User: The target is a ferritin-like domain-containing protein from Alphaproteobacteria.

Target sequence: MKTRTLDDLFPDLLRDVWYAGRKILKALPEMACGAQSADLKAAFEKHRDDTEIHVERLQQVFDIPGKTCPAIEGIPDEGEEVPEAFKESPALDAGLVAAAQAVAHYEISRYGSLRNWAKTLGQGEIAEILQTTLDEEEKTDDALTALADRSINRAVLKAA

Starting binder: GKSAGEKVLELAIAILEAMLKDEERMMDALDEDDDDGDDARETVEARRANMQAALDFIRSLLS

Predicted starting complex, target first:
């Protein structure tokens, strides 16, 4: 029956999203440093702060207080500073927005599925925690979409 | 050497590739012979397609 398979998968899938969040946390400072637009830089810095909270929420979901920390391999020192802004390039910001939106869409879809599965498994408190993160990722995606539209939409007609 | 911008885009690629790997693991875990878990499989396939599209775009910037 499908319920047994979901019971086995759910903890692993939560852990997968937690690992993804940790990888995002490693990348966001470098993406913020590389971003050319001040607005995009600020969006990445906010997304980093939010992702830190999202990762902490996931640790609470599958760890009890006092258990070992998640198996965090030392995040490599991101001691390589991204050099000061390279003098181009709208292409860099476009690529970074595309990556960040794809990440946000992945998280929205995954948290949505996990929230639904938590409900199916009778785990309402976990479902509420996942919903909070889902709502925050939707706001991140909205912010990134507005930035992408603004940079593309500079000369685009609308109600002309 | 790669430029700093190229390094940042390659970091973005690495994150997307890691997430695609997670989706492949999820697809493998979904039982194909279940009676109609089609929605779960369709959702995973949509996420993979979105991630692949972003990867293709970013890789084109590095060509």
């Amino acid at each position: 029956m499908k319920t047994r398979t979901l019971d086995d998968l759910f903890p692993d899938l939560l852990r997968d999203v937690w690992y993804a969040g940790r990888k995002i946390l490693k990348a966001l400072p470098e993406m913020a440093c590389g971003a050319q637009s001040a607005d995009l830089k600020a969006a990445f810095e906010k997304h980093r702060d939010d992702t830190e909270i999202h990762v902490e929420r996931l640790q609470q979901v599958f760890d009890i207080p006092g258990k070992t920390c998640p198996a965090i391999e030392g995040i490599p020192d991101e001691g390589e500073e991204v050099p000061e802004a390279f003098k181009e390039s709208p292409a860099l910001d476009a690529g970074l927005v595309a990556a960040a939106q794809a990440v946000a869409h992945y998280e929205i879809s995954r948290y949505g599925s996990l929230r639904n599965w938590a409900k199916t498994l009778g785990q309402g408190e976990i479902a509420e925690i996942l919903q909070t993160t889902l709502d925050e990722e939707e706001k991140t995606d909205d912010a990134l979409t507005a930035l992408a539209d603004r940079s593309i939409n500079r000369a685009v007609l609308k109600a002309a | 050497g790669k430029s700093a911008g190229e390094k940042v885009l390659e970091l973005a690629i690495a994150i997307l590739e890691a997430m695609l790997k997670d989706e492949e693991r999820m697809m493998d875990a979904l039982d194909e012979d279940d009676d109609d878990g089609d929605d779960a499989r369709e959702t995973v396939e949509a996420r993979r397609a979105n991630m692949q599209a972003a990867l293709d775009f970013i890789r084109s910037l590095l060509s």

Expert: All structures and outcomes here are computational predictions about the binding interface, not measurements.

User: True or false: with the starting binder as the reference, L16F plus D22E would favor binding.

Expert: False; predicted binding is far worse. In the reference, binder L16 rests on target A99, while binder D22 makes a backbone hydrogen bond to target R110 and lies near the like-charged D16. The variant has no reliable pose. Phenylalanine may be too bulky and glutamate keeps the negative charge, but neither can be blamed individually.

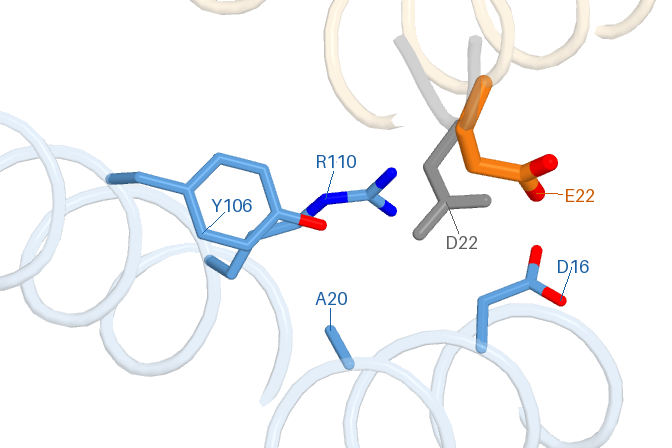
D22E, with the old side chain in gray, the new one in orange, and target D16, A20, Y106 and R110 in blue. The close-ups each come from a single predicted structure, whose polar contacts are dashed; only those that persist from model to model count as bonds in the text.

User: What do L9Y and E23F do to affinity?

Expert: They leave predicted affinity about the same. Binder Y9 keeps leucine's packing against target L92, G95 and L96 and adds hydrogen bonding to the target backbone. Binder F23 still meets target Y106 and reaches S109, but gives up the salt bridge to R110. The pose shifts too, so gains and losses may cancel.

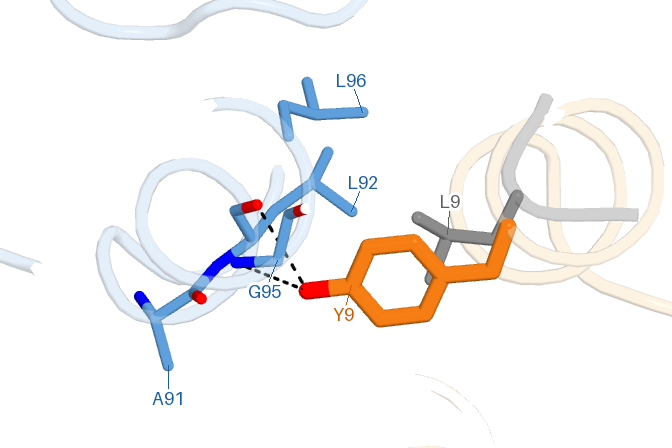
L9Y beside target A91, L92, G95 and L96.

User: Do V8R and L9H compromise recognition?

Expert: Yes, severely, according to the prediction. Binder V8 normally lies against target M31, V82 and L96, and binder L9 against L92, G95 and L96. No dependable pose emerges for the variant, plausibly because this greasy patch poorly accommodates charged or polar groups.

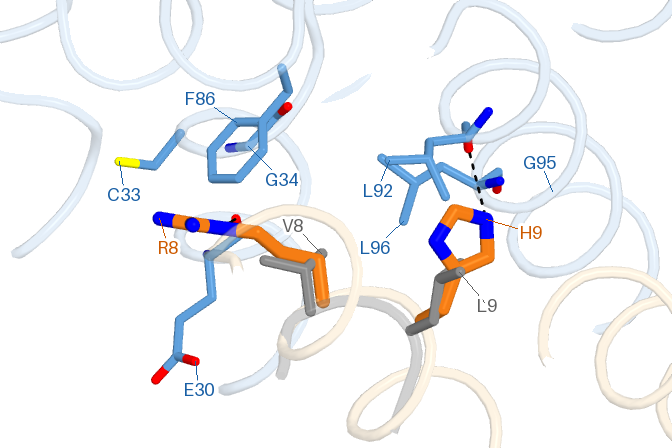
V8R and L9H near target G34, F86, L92, G95 and L96.

User: Does M19R enhance affinity over the reference?

Expert: No, predicted affinity is greatly diminished. Binder M19 nestles among target I24, V103 and Y106, and with arginine the binder cannot be placed with confidence. The likely cost is burying a charge among those hydrophobic side chains.

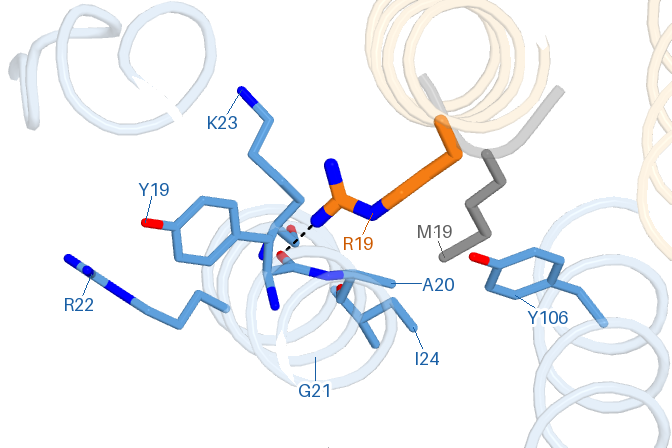
M19R with target A20, K23, I24 and Y106.

User: Would a design with A4Y and L11A be preferred?

Expert: No; neither it nor the reference is predicted to bind better. Binder position 4 trades target P83 for C33 while keeping F86. Shortening binder L11 loses target A27 and leaves only a graze with E30. The larger ring may offset that loss, or both positions may be tolerant.

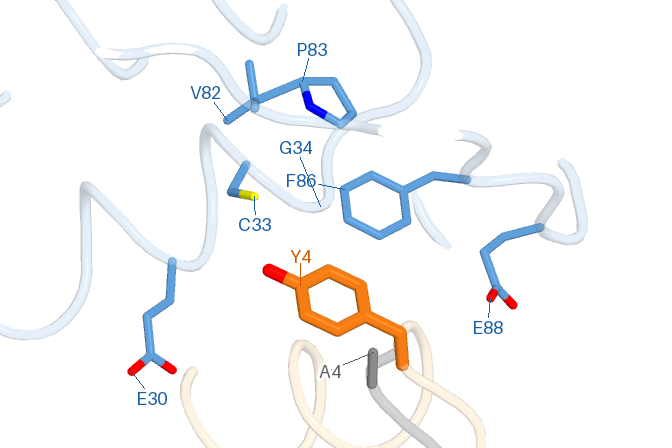
A4Y near target C33, P83 and F86.

User: Is the binder worse after M26F and I58L?

Expert: Yes, it is predicted to bind worse. Binder F26 retains methionine's contacts with target L13 and W117 and adds R110. However, binder L58 keeps target G95 while losing A99, and binder L9 comes away from target G95 and L96. Looser packing there may be responsible, though this design cannot separate the replacements.

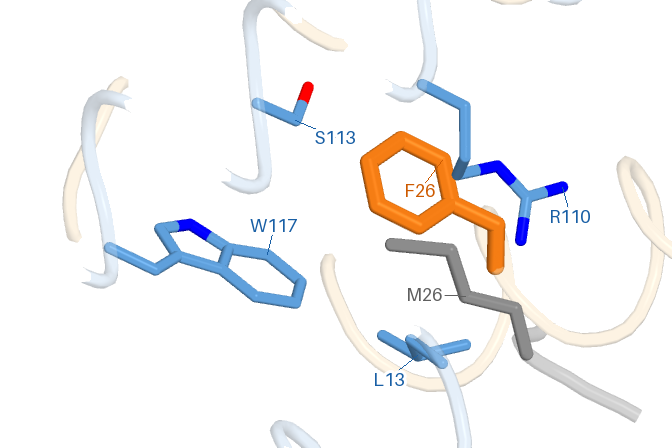
M26F beside target L13, R110, S113 and W117.

User: True or false: D35T would favor binding.

Expert: False; predicted binding is essentially unaffected. Neither aspartate nor threonine at this position in the binder's second helix makes lasting contact with the target, which fits the outcome.

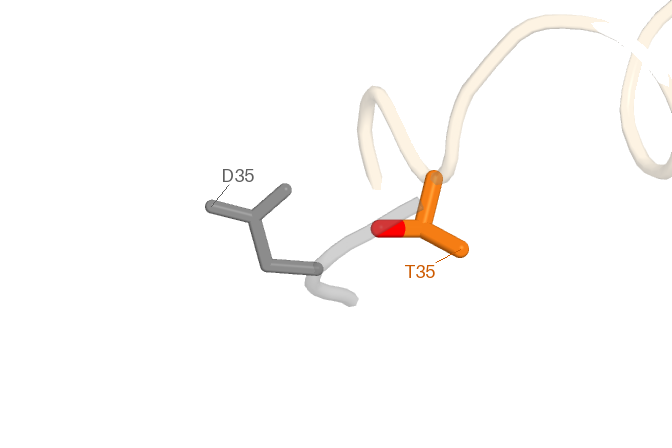
D35T, with the old binder overlaid on the new pose and no target residue near enough to draw.

User: What does L16V do to affinity?

Expert: It changes little in the prediction. Binder V16 keeps leucine's contact with target A99 and also meets A102. A compact hydrophobic side chain appears sufficient against these alanines. The starting binder remains the reference.

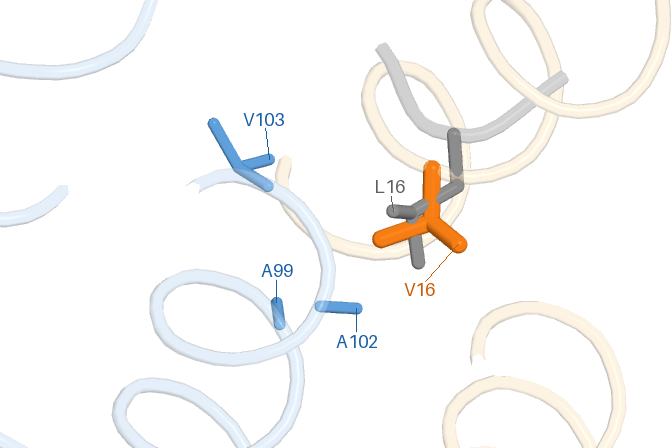
L16V facing target A99, A102 and V103.

User: Does M51L compromise recognition?

Expert: No, predicted recognition improves, and this design becomes the reference. Binder M51 packs against target Y106, whereas L51 only brushes Y106 and A102, so the contacts do not explain the gain. Leucine's lower flexibility might help.

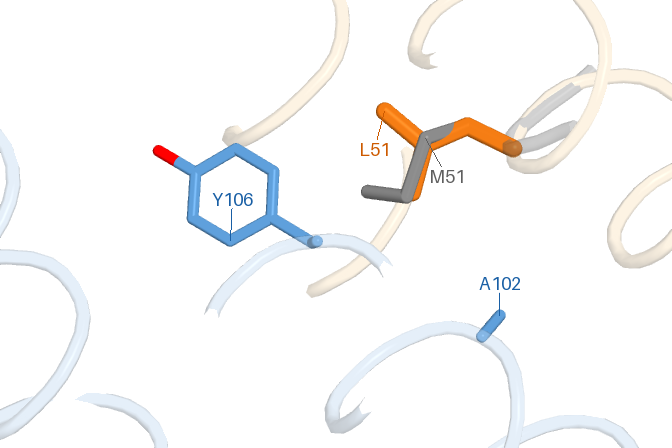
M51L next to target A102 and Y106.

User: Do V8N and M19D enhance affinity over that reference?

Expert: No, predicted affinity falls sharply, with no credible pose. Binder V8 had rested on target M31 and L96, and binder M19 on I24, V103 and Y106. Both hydrophobic patches now face polar groups. Since arginine also fares badly at 19, that site probably resists either charge, although V8N may contribute here.

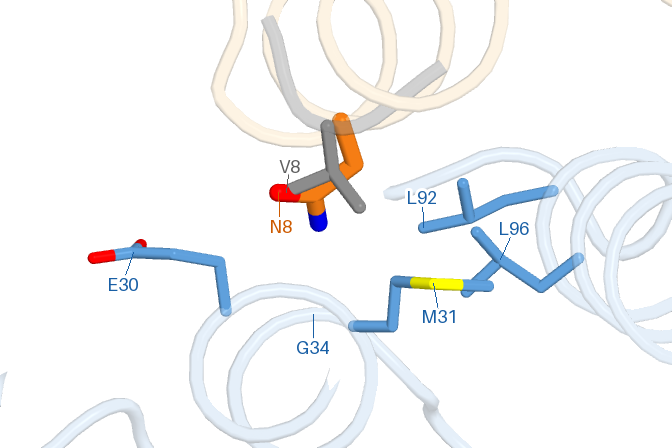
V8N, with the variant overlaid on the earlier pose, near target M31, G34, L92 and L96.

User: Would a design with M19L and V44A be preferred?

Expert: Yes, it is predicted to bind better, and both replacements join the reference. Binder L19 keeps target I24 and Y106 and exchanges V103 for A20, while binder I15 gains target I24. This improvement comes despite binder R25 losing its salt bridge to target D16 and approaching the like-charged K23. Binder position 44 has no steady target contact before or after. Leucine may fit the hydrophobic patch better, but an indirect effect of V44A is possible.

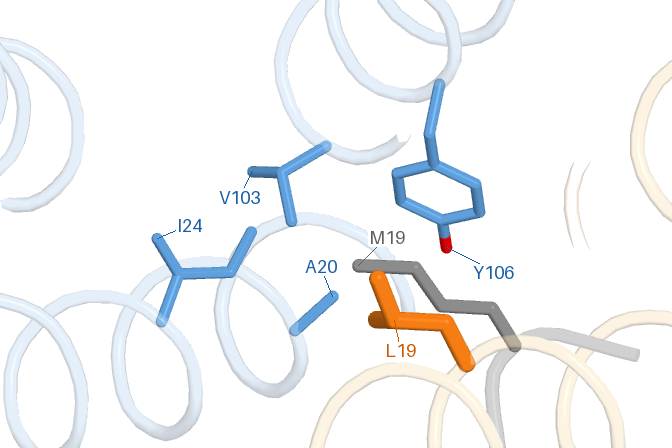
M19L among target A20, I24, V103 and Y106.

User: Is the binder worse after L61V?

Expert: No, it is expected to bind about the same. Leucine and valine at binder position 61 both rest on target A91, so the shorter side chain seems adequate. The reference keeps leucine.

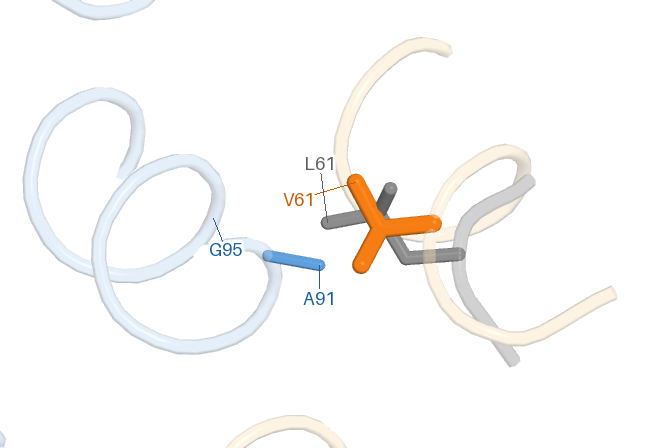
L61V near target A91 and G95.

User: True or false: L11K with L16K would favor binding.

Expert: False; it strongly disfavors predicted binding, and the pose becomes uncertain. Binder L11 had packed against target A27 and E30, and binder L16 against A99. Lysine at 16 would put a charge against a nonpolar surface, a plausible cause, though its effect is not isolated from L11K.

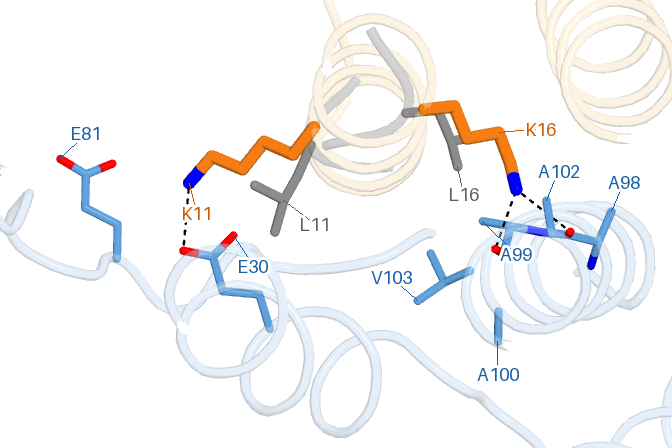
L11K and L16K with target E30, E81, A99, A102 and V103.

User: What does R47W do to affinity?

Expert: It greatly reduces predicted affinity. Binder R47 lies along target Y106, S109 and R110 and hydrogen bonds to S109. Tryptophan packs only against H105 and S109, without that bond. Arginine's reach and polar tip apparently outweigh its proximity to the positive R110, and new contacts elsewhere do not make up the loss.

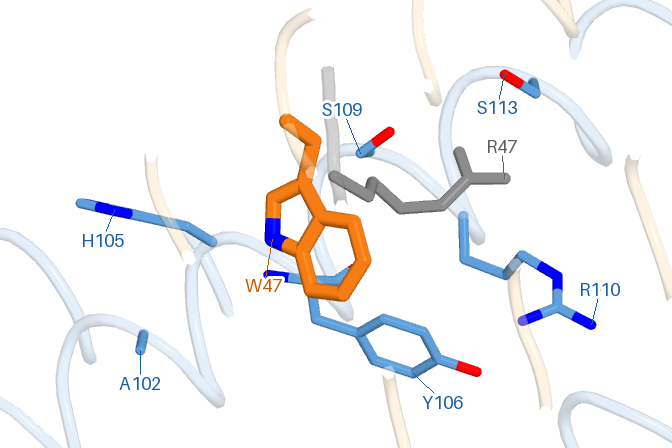
R47W beside target H105, Y106, S109 and R110.

User: Do A18S and E23N compromise recognition?

Expert: No, predicted recognition improves, and this design is the new reference. Binder A18 only skims target K23, whereas S18 packs against it and forms a hydrogen bond. Binder N23 keeps just a light touch on target Y106, giving up glutamate's hydrogen bond to it and the salt bridge to R110. Binder A4 and L16 also gain contact with target P83 and A102, respectively. Serine's bond is a plausible benefit, but the credit belongs to the pair.

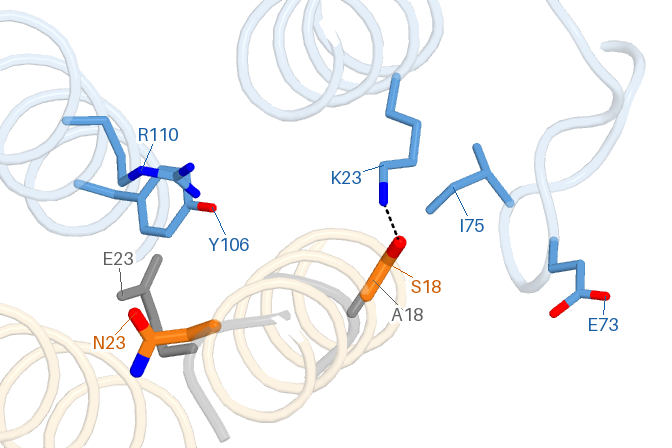
A18S and E23N with target K23, I75, Y106 and R110.

User: Does M26F on its own enhance affinity?

Expert: No, predicted affinity is comparable, so methionine stays. Binder M26 here touches target L13, and phenylalanine adds R110 and W117 without evident benefit. This hints that I58L drove the earlier decline, although the surrounding binder has since changed.

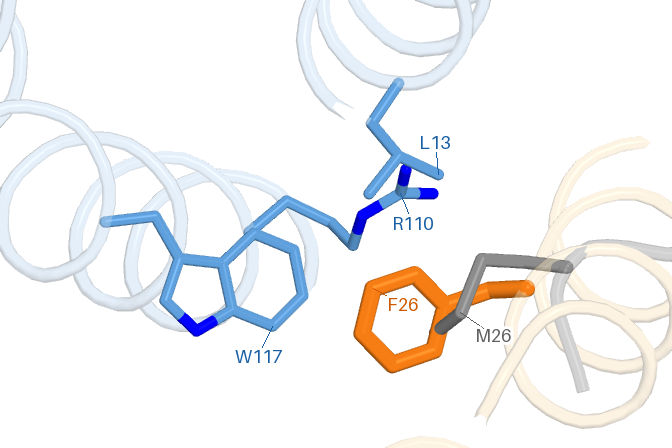
M26F against target L13, R110 and W117.

User: Which design is best overall?

Expert: The one carrying A18S, M19L, E23N, V44A and M51L. It has a confidently modelled interface and is predicted to bind far better than the starting binder.

Final binder: GKSAGEKVLELAIAILESLLKDNERMMDALDEDDDDGDDARETAEARRANLQAALDFIRSLLS

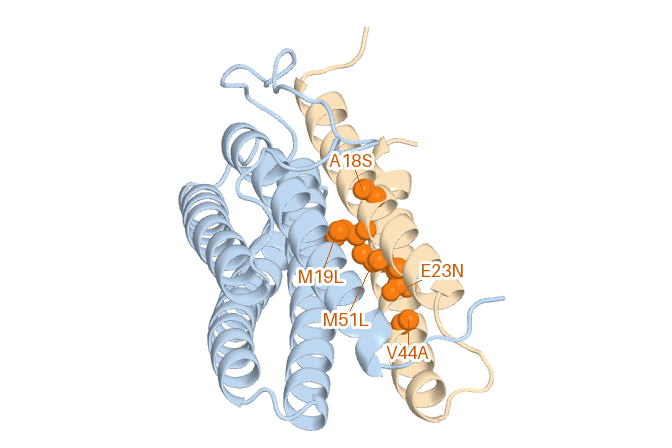
The whole final complex, with the target in pale blue, the binder in pale orange, and side chains that differ from the start as orange spheres.

User: What does this target want from a binder?

Expert: The predictions favor a largely hydrophobic face. On the binder's first helix, V8 and L9 cover the patch around target L92, G95 and L96, leucine or valine at 16 meets target A99 and A102, and L19 fits against target A20, I24 and Y106. On the second helix, they favor leucine at 51 beside target Y106 and, more tentatively, isoleucine at 58 against target G95 and A99.

Polar groups suit particular spots: binder R47 hydrogen bonds to target S109, and binder S18, introduced together with N23, to target K23. Binder positions 4, 26, 35 and 61 tolerate the alternatives tried, and the salt bridge from binder position 23 appears dispensable.

The predictions argue most directly against arginine at binder position 19 and tryptophan at 47. Paired replacements also caution against charged or small polar side chains at 8 and 19, histidine at 9, and lysine or phenylalanine at 16. Extra contacts alone do not ensure better predicted binding.